Fitting a nanobody to the helical surface of FliT

The chemical problem on this face of the flagellar protein FliT, from Paenibacillus, is that greasy and polar groups lie side by side. Its helices present leucines, isoleucines and tyrosines among histidines, amides and charged residues, and an adjoining loop exposes bare backbone. A binder has to cover the hydrocarbon without leaving polar groups buried and unpaired.

The target sequence was: MSLSNNGKDWVAEWLMQLKDYYLEILKEPSFEAYERVSSHINKCYEELAIYSIGPEHKTELQEIQRYHHQLIDIIQFEQSQLRNKMDLLDRKQAANNQYQRYQASQESFFLDRKQ

The starting nanobody was: DVQLVESGGGLVQAGGSLRLSCAASGFTYRMPTTYWGRQAPGKGREWVSGILELGGPKAYASSVKGRFTISRDNAKNTLYLQMNNLKPEDTALYYCVKSSSPFFNVIDDEDVIAYWGQGTQVTVSS

Residues are numbered sequentially along each chain, not by an antibody scheme. Nothing here was measured: the structures are predictions, and every effect on binding was judged from a model's assessment of the interface.

At the outset, the nanobody's CDR2 lay against the helices, while CDR3 set Phe103 among the target's hydrophobic side chains, followed its loop and paired acidic residues with its Lys58.

The first design carried Ala59Leu in CDR2, where the alanine rested against the target's Glu46. It underperformed the starting nanobody in silico by a wide margin. The leucine reached the target's Tyr45 as well, but the binder's Asp109 lost its salt bridge to the target's Lys58. Extra bulk beside a carboxylate may have disturbed how the whole nanobody sat.

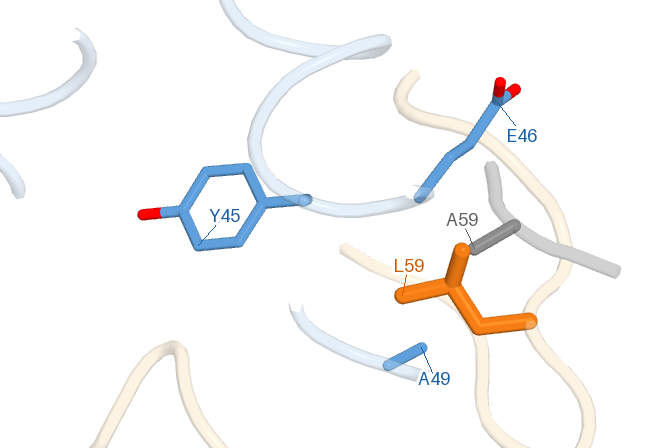
Ala59Leu is shown near the target's Tyr45, Glu46 and Ala49, with the old side chain gray, the new one orange and target residues blue. The close-ups each come from a single predicted structure, whose polar contacts are dashed; some don't hold up in repeat predictions, and the text doesn't count them.

Ser100Gln lengthened a CDR3 residue that only grazed the target's Gln65. This design outperformed the start in silico and became the best design so far. The glutamine lay against Gln65, its backbone hydrogen-bonded to the target's His69, and the pose shifted, bringing the binder's Pro32 onto the target's His68. A longer polar side chain probably bridged a gap that serine could not.

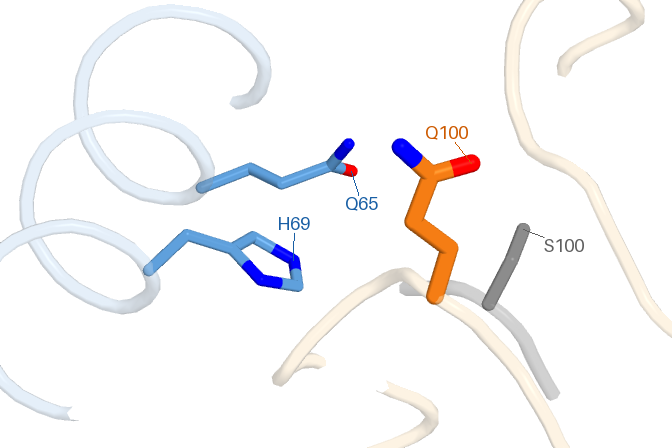
Ser100Gln is shown with the target's Gln65 and His69.

With Gln100 in place came Ile107Phe, at a CDR3 position touching Ser52 in the target's loop. The result outperformed the best design so far in silico, and Phe107 was carried forward. The new residue covered the target's Gly54, Pro55 and Lys58 and made a backbone-to-backbone hydrogen bond with its Ile53. A flat ring suits glycine, proline and the hydrocarbon stem of lysine, which may have helped settle the two loops together.

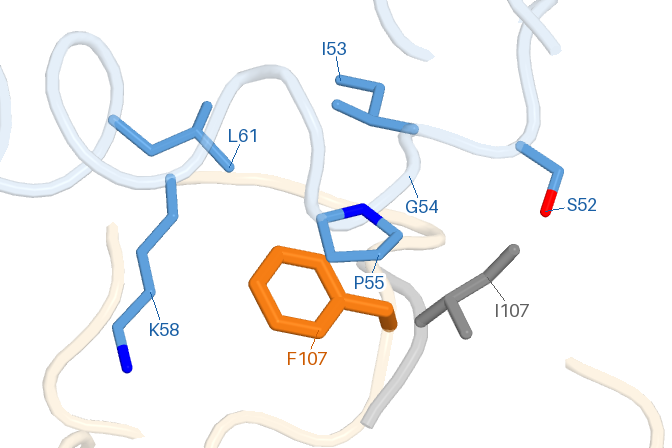
Ile107Phe is shown along the target's Ser52, Ile53, Gly54, Pro55 and Lys58.

Ser101Gln altered another CDR3 serine at the fringe of the target's Gln65. In silico, it underperformed the best design so far. The glutamine only brushed the target's Leu61 and Gln65, and the binder's Phe104 came off the target's Ala49. The added length apparently found no partner here and may have unsettled the loop.

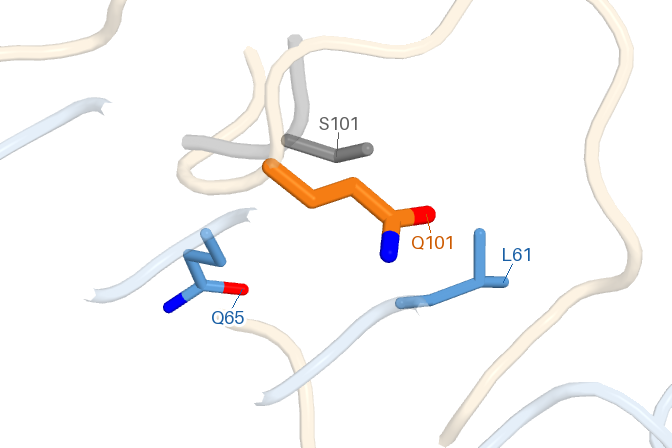
Ser101Gln is shown near the target's Leu61 and Gln65.

Val112Ser replaced a CDR3 valine that also had only glancing contact with the target's Gln65. The design underperformed heavily in silico. Serine was just as peripheral, yet the binder's Phe104, Asn105 and Asp109 all lost packing against the target. Its direct contacts do not explain so large a loss; the valine may instead support the shape of CDR3.

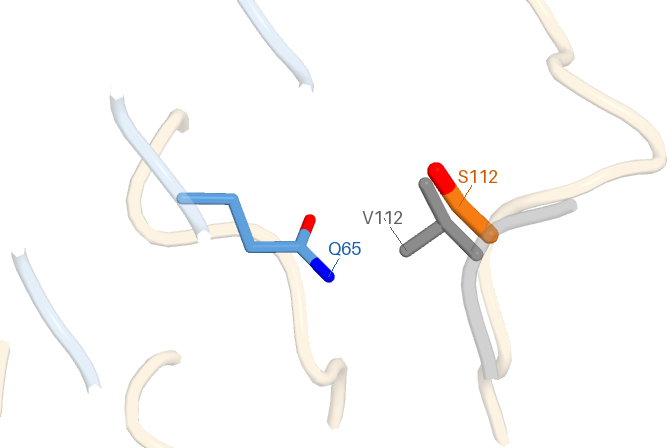
Val112Ser is shown with the target's Gln65.

Leu54Arg put a charge in CDR2, where leucine touched the target's Ile75 and hydrogen-bonded through its backbone to the target's Tyr34. The design ran level with the best design so far in silico and was not kept. Arginine gave up those contacts and lay against the target's Phe110, so one set of interactions may have offset the other.

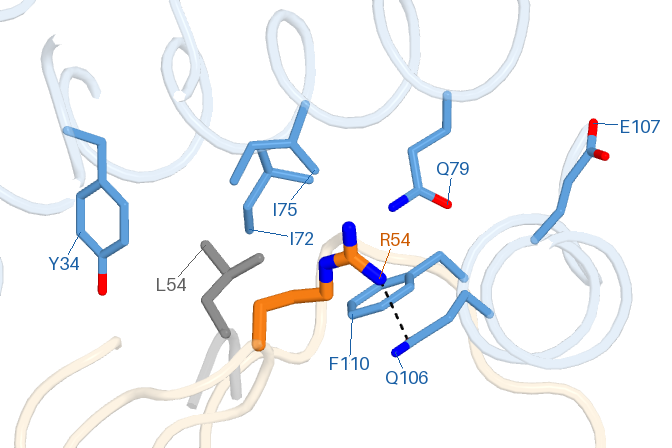
Leu54Arg is shown among the target's Tyr34, Ile72, Ile75 and Phe110.

Leu52Ala trimmed a CDR2 side chain that leaned on the target's Tyr45. It underperformed the best design so far severely in silico. The model could no longer place the nanobody with confidence, so no new contacts can be described. Leucine probably supplies close hydrophobic packing against the tyrosine ring that a methyl group cannot replace.

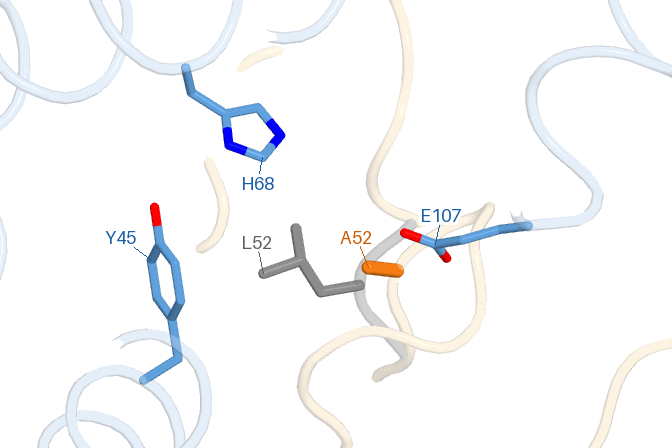
Leu52Ala is overlaid on the earlier design's pose, near the target's Tyr45 and His68.

In CDR1, Arg30Gln removed the charge from a residue just within reach of the target's Gln76. There was no appreciable change in silico, and arginine stayed. The glutamine only skimmed the target's Ile72 and Gln76, as would be expected of a rim position that contributes little.

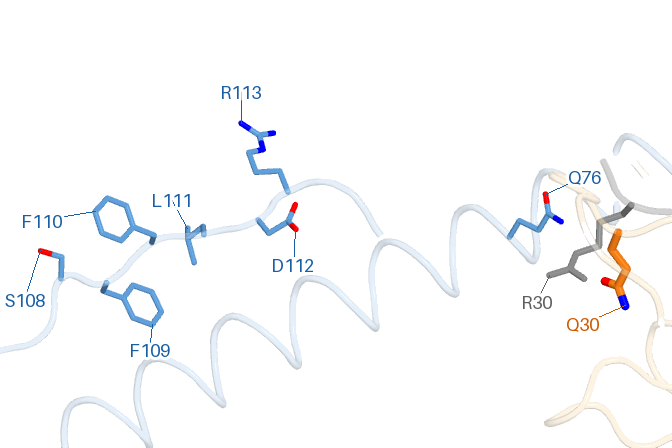
Arg30Gln is shown near the target's Gln76 and its stretch from Ser108 to Arg113.

Asn105Gln added a methylene to a CDR3 residue closely fitted to the target's loop, where it hydrogen-bonded to the backbone of Tyr51, touched Ser52 and paired backbone to backbone with Ile53. This replacement underperformed in silico. Glutamine still found backbone partners, the target's Leu48 and Tyr51, but the pose shifted and both binder positions 105 and 107 lost their backbone pairing with Ile53. The shorter amide seems to hold the loops at the spacing that pairing needs.

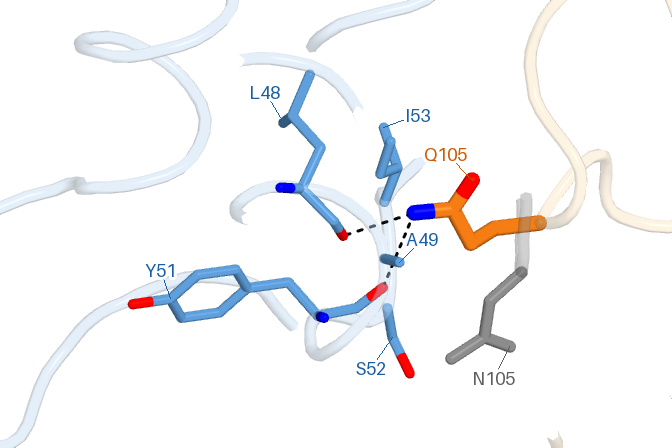
Asn105Gln is shown with the target's Leu48, Ala49, Tyr51, Ser52 and Ile53.

Pro57Ala opened up a CDR2 position whose ring contacted the target's Asn42, Tyr45 and Glu46. In silico the design outperformed the best design so far, and Ala57 joined Gln100 and Phe107. Alanine kept only the contacts with Asn42 and Glu46, but the binder's Leu54 now packed against the target's Tyr34 and His68, and its Phe104 against Tyr45. Removing the rigid ring may have let the neighboring side chains seat more closely.

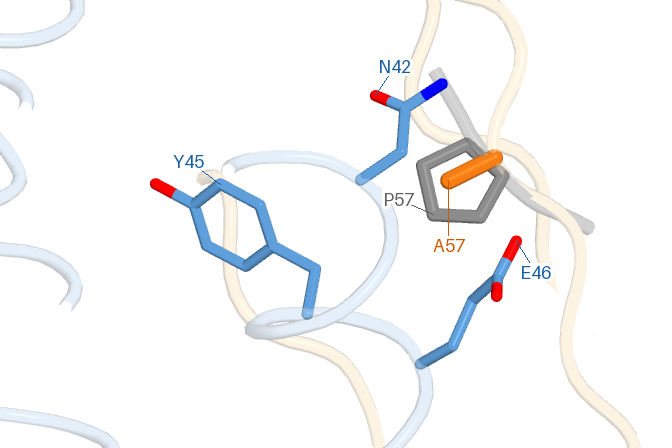
Pro57Ala is shown against the target's Asn42, Tyr45 and Glu46.

Phe103Trp enlarged the CDR3 ring lodged among the target's Leu15, Leu18, Tyr45, Leu48, Leu61 and Ile64. It underperformed the new best in silico. Tryptophan retained all those neighbors and added a hydrogen bond to the backbone of Leu61, but the binder's Phe104 left the target's Ala49 and its Asn105 lost the pairing with the target's Ile53. The pocket apparently took the larger ring at the expense of the adjoining loop.

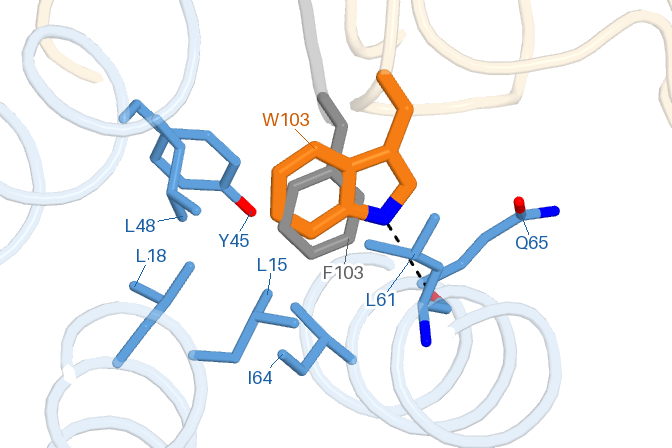
Phe103Trp is shown among the target's Leu15, Leu18, Tyr45, Leu48, Leu61 and Ile64.

Gly56Glu added an acidic side chain to CDR2, at a glycine hardly in contact with the target's Asn42. The design neither outperformed nor underperformed in silico, and glycine remained. Glutamate was equally distant and probably faced solvent.

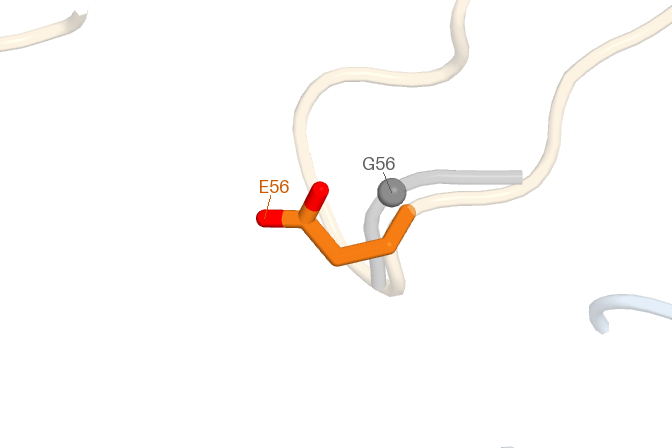
Gly56Glu is shown alone, with no target residue close enough to draw.

Tyr29Phe removed the hydroxyl from a CDR1 residue that lay against the target's His69 and hydrogen-bonded to it. Performance in silico was essentially unchanged, so tyrosine stayed. Phenylalanine made no steady contact, while the binder's Arg30 gained a salt bridge to the target's Asp73. Either that compensated or the original hydrogen bond was worth little.

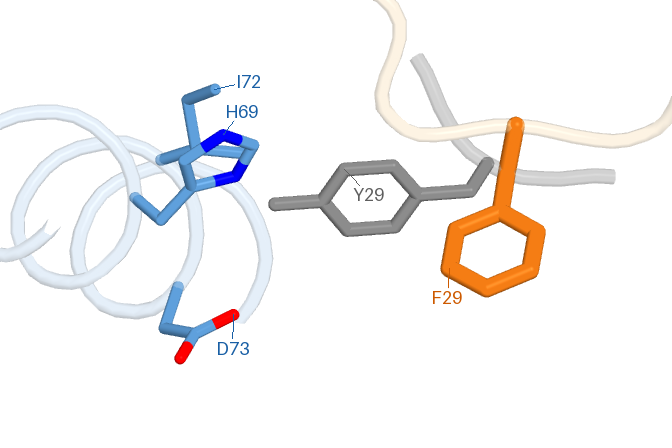
Tyr29Phe is shown near the target's His69, Ile72 and Asp73.

Phe107Ile restored the original CDR3 residue, now alongside Ala57, removing the ring that covered the target's Gly54, Pro55 and Lys58. It matched the best design so far in silico and was not adopted. Isoleucine had no persistent contact, and the backbone pairing with the target's Ile53 was lost. The contacts do not explain the tie, which suggests that phenylalanine's earlier advantage depended on the surrounding sequence and that the pairing is not always essential.

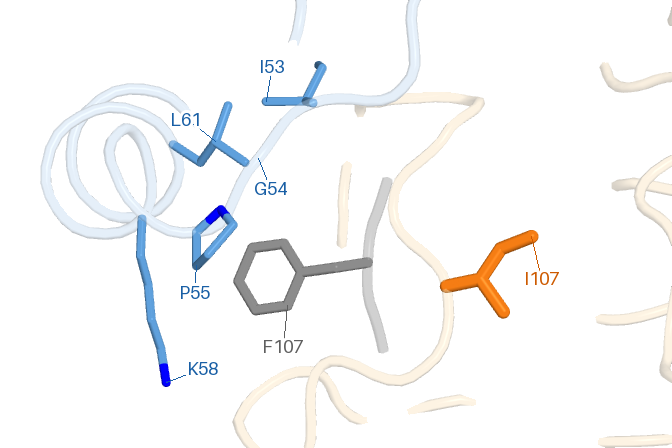
Phe107Ile is shown with the target's Ile53, Gly54, Pro55, Lys58 and Leu61.

Leu52Arg placed a long, charged side chain at the CDR2 position resting on the target's Tyr45. This design underperformed in silico. Arginine kept that contact and hydrogen-bonded to the target's Asn42 and His68, but the binder's Gly55 lost its backbone bond to Asn42. The new bonds probably did not repay the cost of burying a charge. Taken with the alanine result, this points to a need for a medium-sized hydrophobic side chain.

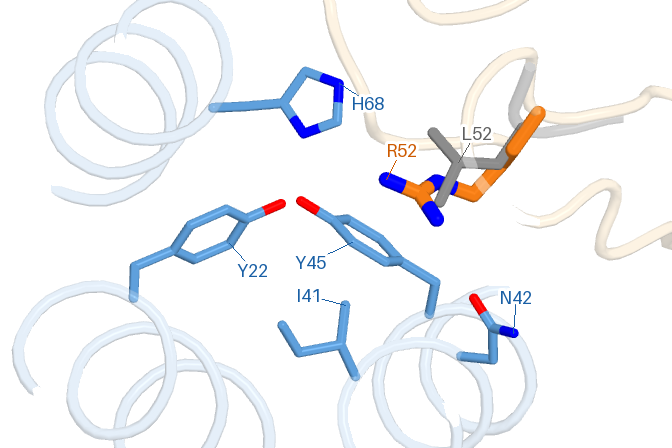
Leu52Arg is shown with the target's Asn42, Tyr45 and His68.

Gly55Tyr introduced a ring into CDR2 where the glycine backbone hydrogen-bonded to the target's Asn42. The replacement underperformed the best design so far in silico. Tyrosine hydrogen-bonded to the target's Tyr22 and touched its Tyr34, Ile41, Asn42, Tyr45 and His68, but the backbone bond vanished and the binder's Phe104 left Tyr45. Despite the broader contact, the ring may have crowded a turn that depends on glycine's small size and flexibility.

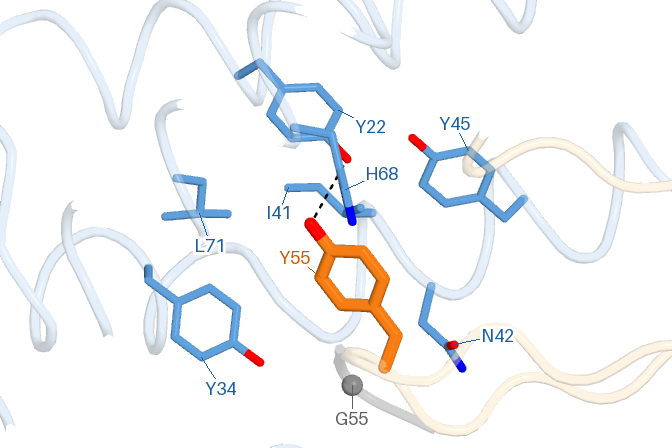
Gly55Tyr is shown among the target's Tyr22, Tyr34, Ile41, Asn42, Tyr45 and His68.

Leu54Ile moved the branch point of a CDR2 side chain that by now touched the target's Tyr34, His68, Leu71 and Ile75. The two designs were comparable in silico, and leucine was retained. Isoleucine held only Tyr34 and Ile75, while the binder's Pro32 picked up the target's Ile72. As with arginine, the position seemed forgiving.

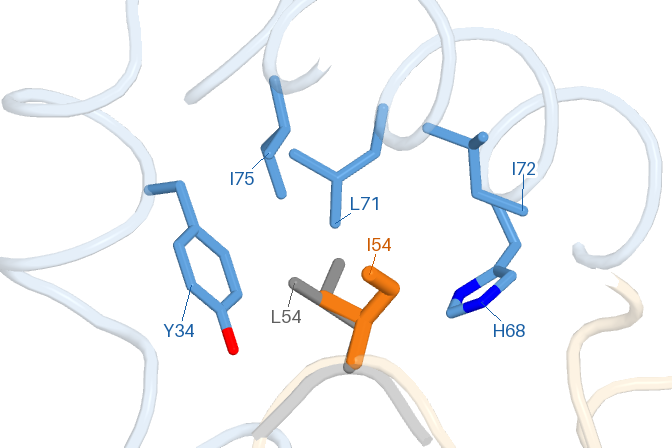
Leu54Ile is shown near the target's Tyr34, His68, Leu71 and Ile75.

The best design overall was Pro57Ala + Ser100Gln + Ile107Phe, which outperformed the starting nanobody in silico by a large margin and had a confidently predicted interface.

Its sequence was: DVQLVESGGGLVQAGGSLRLSCAASGFTYRMPTTYWGRQAPGKGREWVSGILELGGAKAYASSVKGRFTISRDNAKNTLYLQMNNLKPEDTALYYCVKSQSPFFNVFDDEDVIAYWGQGTQVTVSS

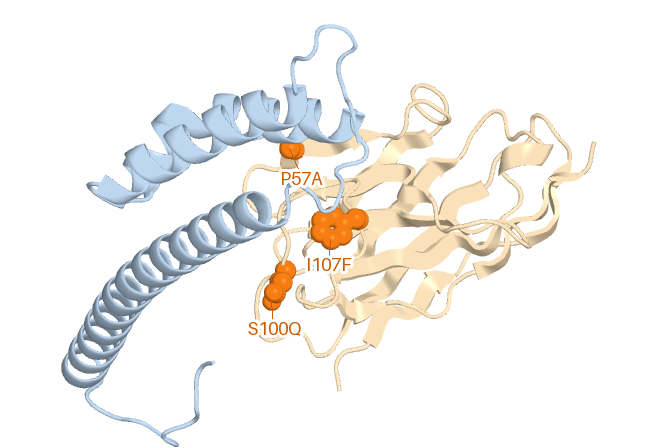
The final complex is shown with the target pale blue, the binder pale orange and the side chains that differ from the start as orange spheres.

For this target, the predictions favor a hydrophobic core: the binder's Phe103 in the pocket lined by the target's Leu15, Leu18, Leu48, Leu61 and Ile64, with the binder's Leu52, Pro102 and Phe104 around the target's Tyr45. They favor glutamine at binder position 100, beside the target's Gln65 and His69, and asparagine at 105, against the target's loop backbone. Phenylalanine at 107 helped in one setting and was dispensable in another. The binder's Asp109 and Asp111 paired with the target's Lys58, though neither was varied.

In CDR2 the predictions favor small residues, namely Gly55, Ala57 and Ala59, while binder positions 29, 30, 54 and 56 tolerated the replacements tried. They argue against shrinking or charging the binder's Leu52, making its Val112 small and polar, or enlarging its residues 55, 59, 101, 103 and 105, even when the larger side chain makes new contacts of its own.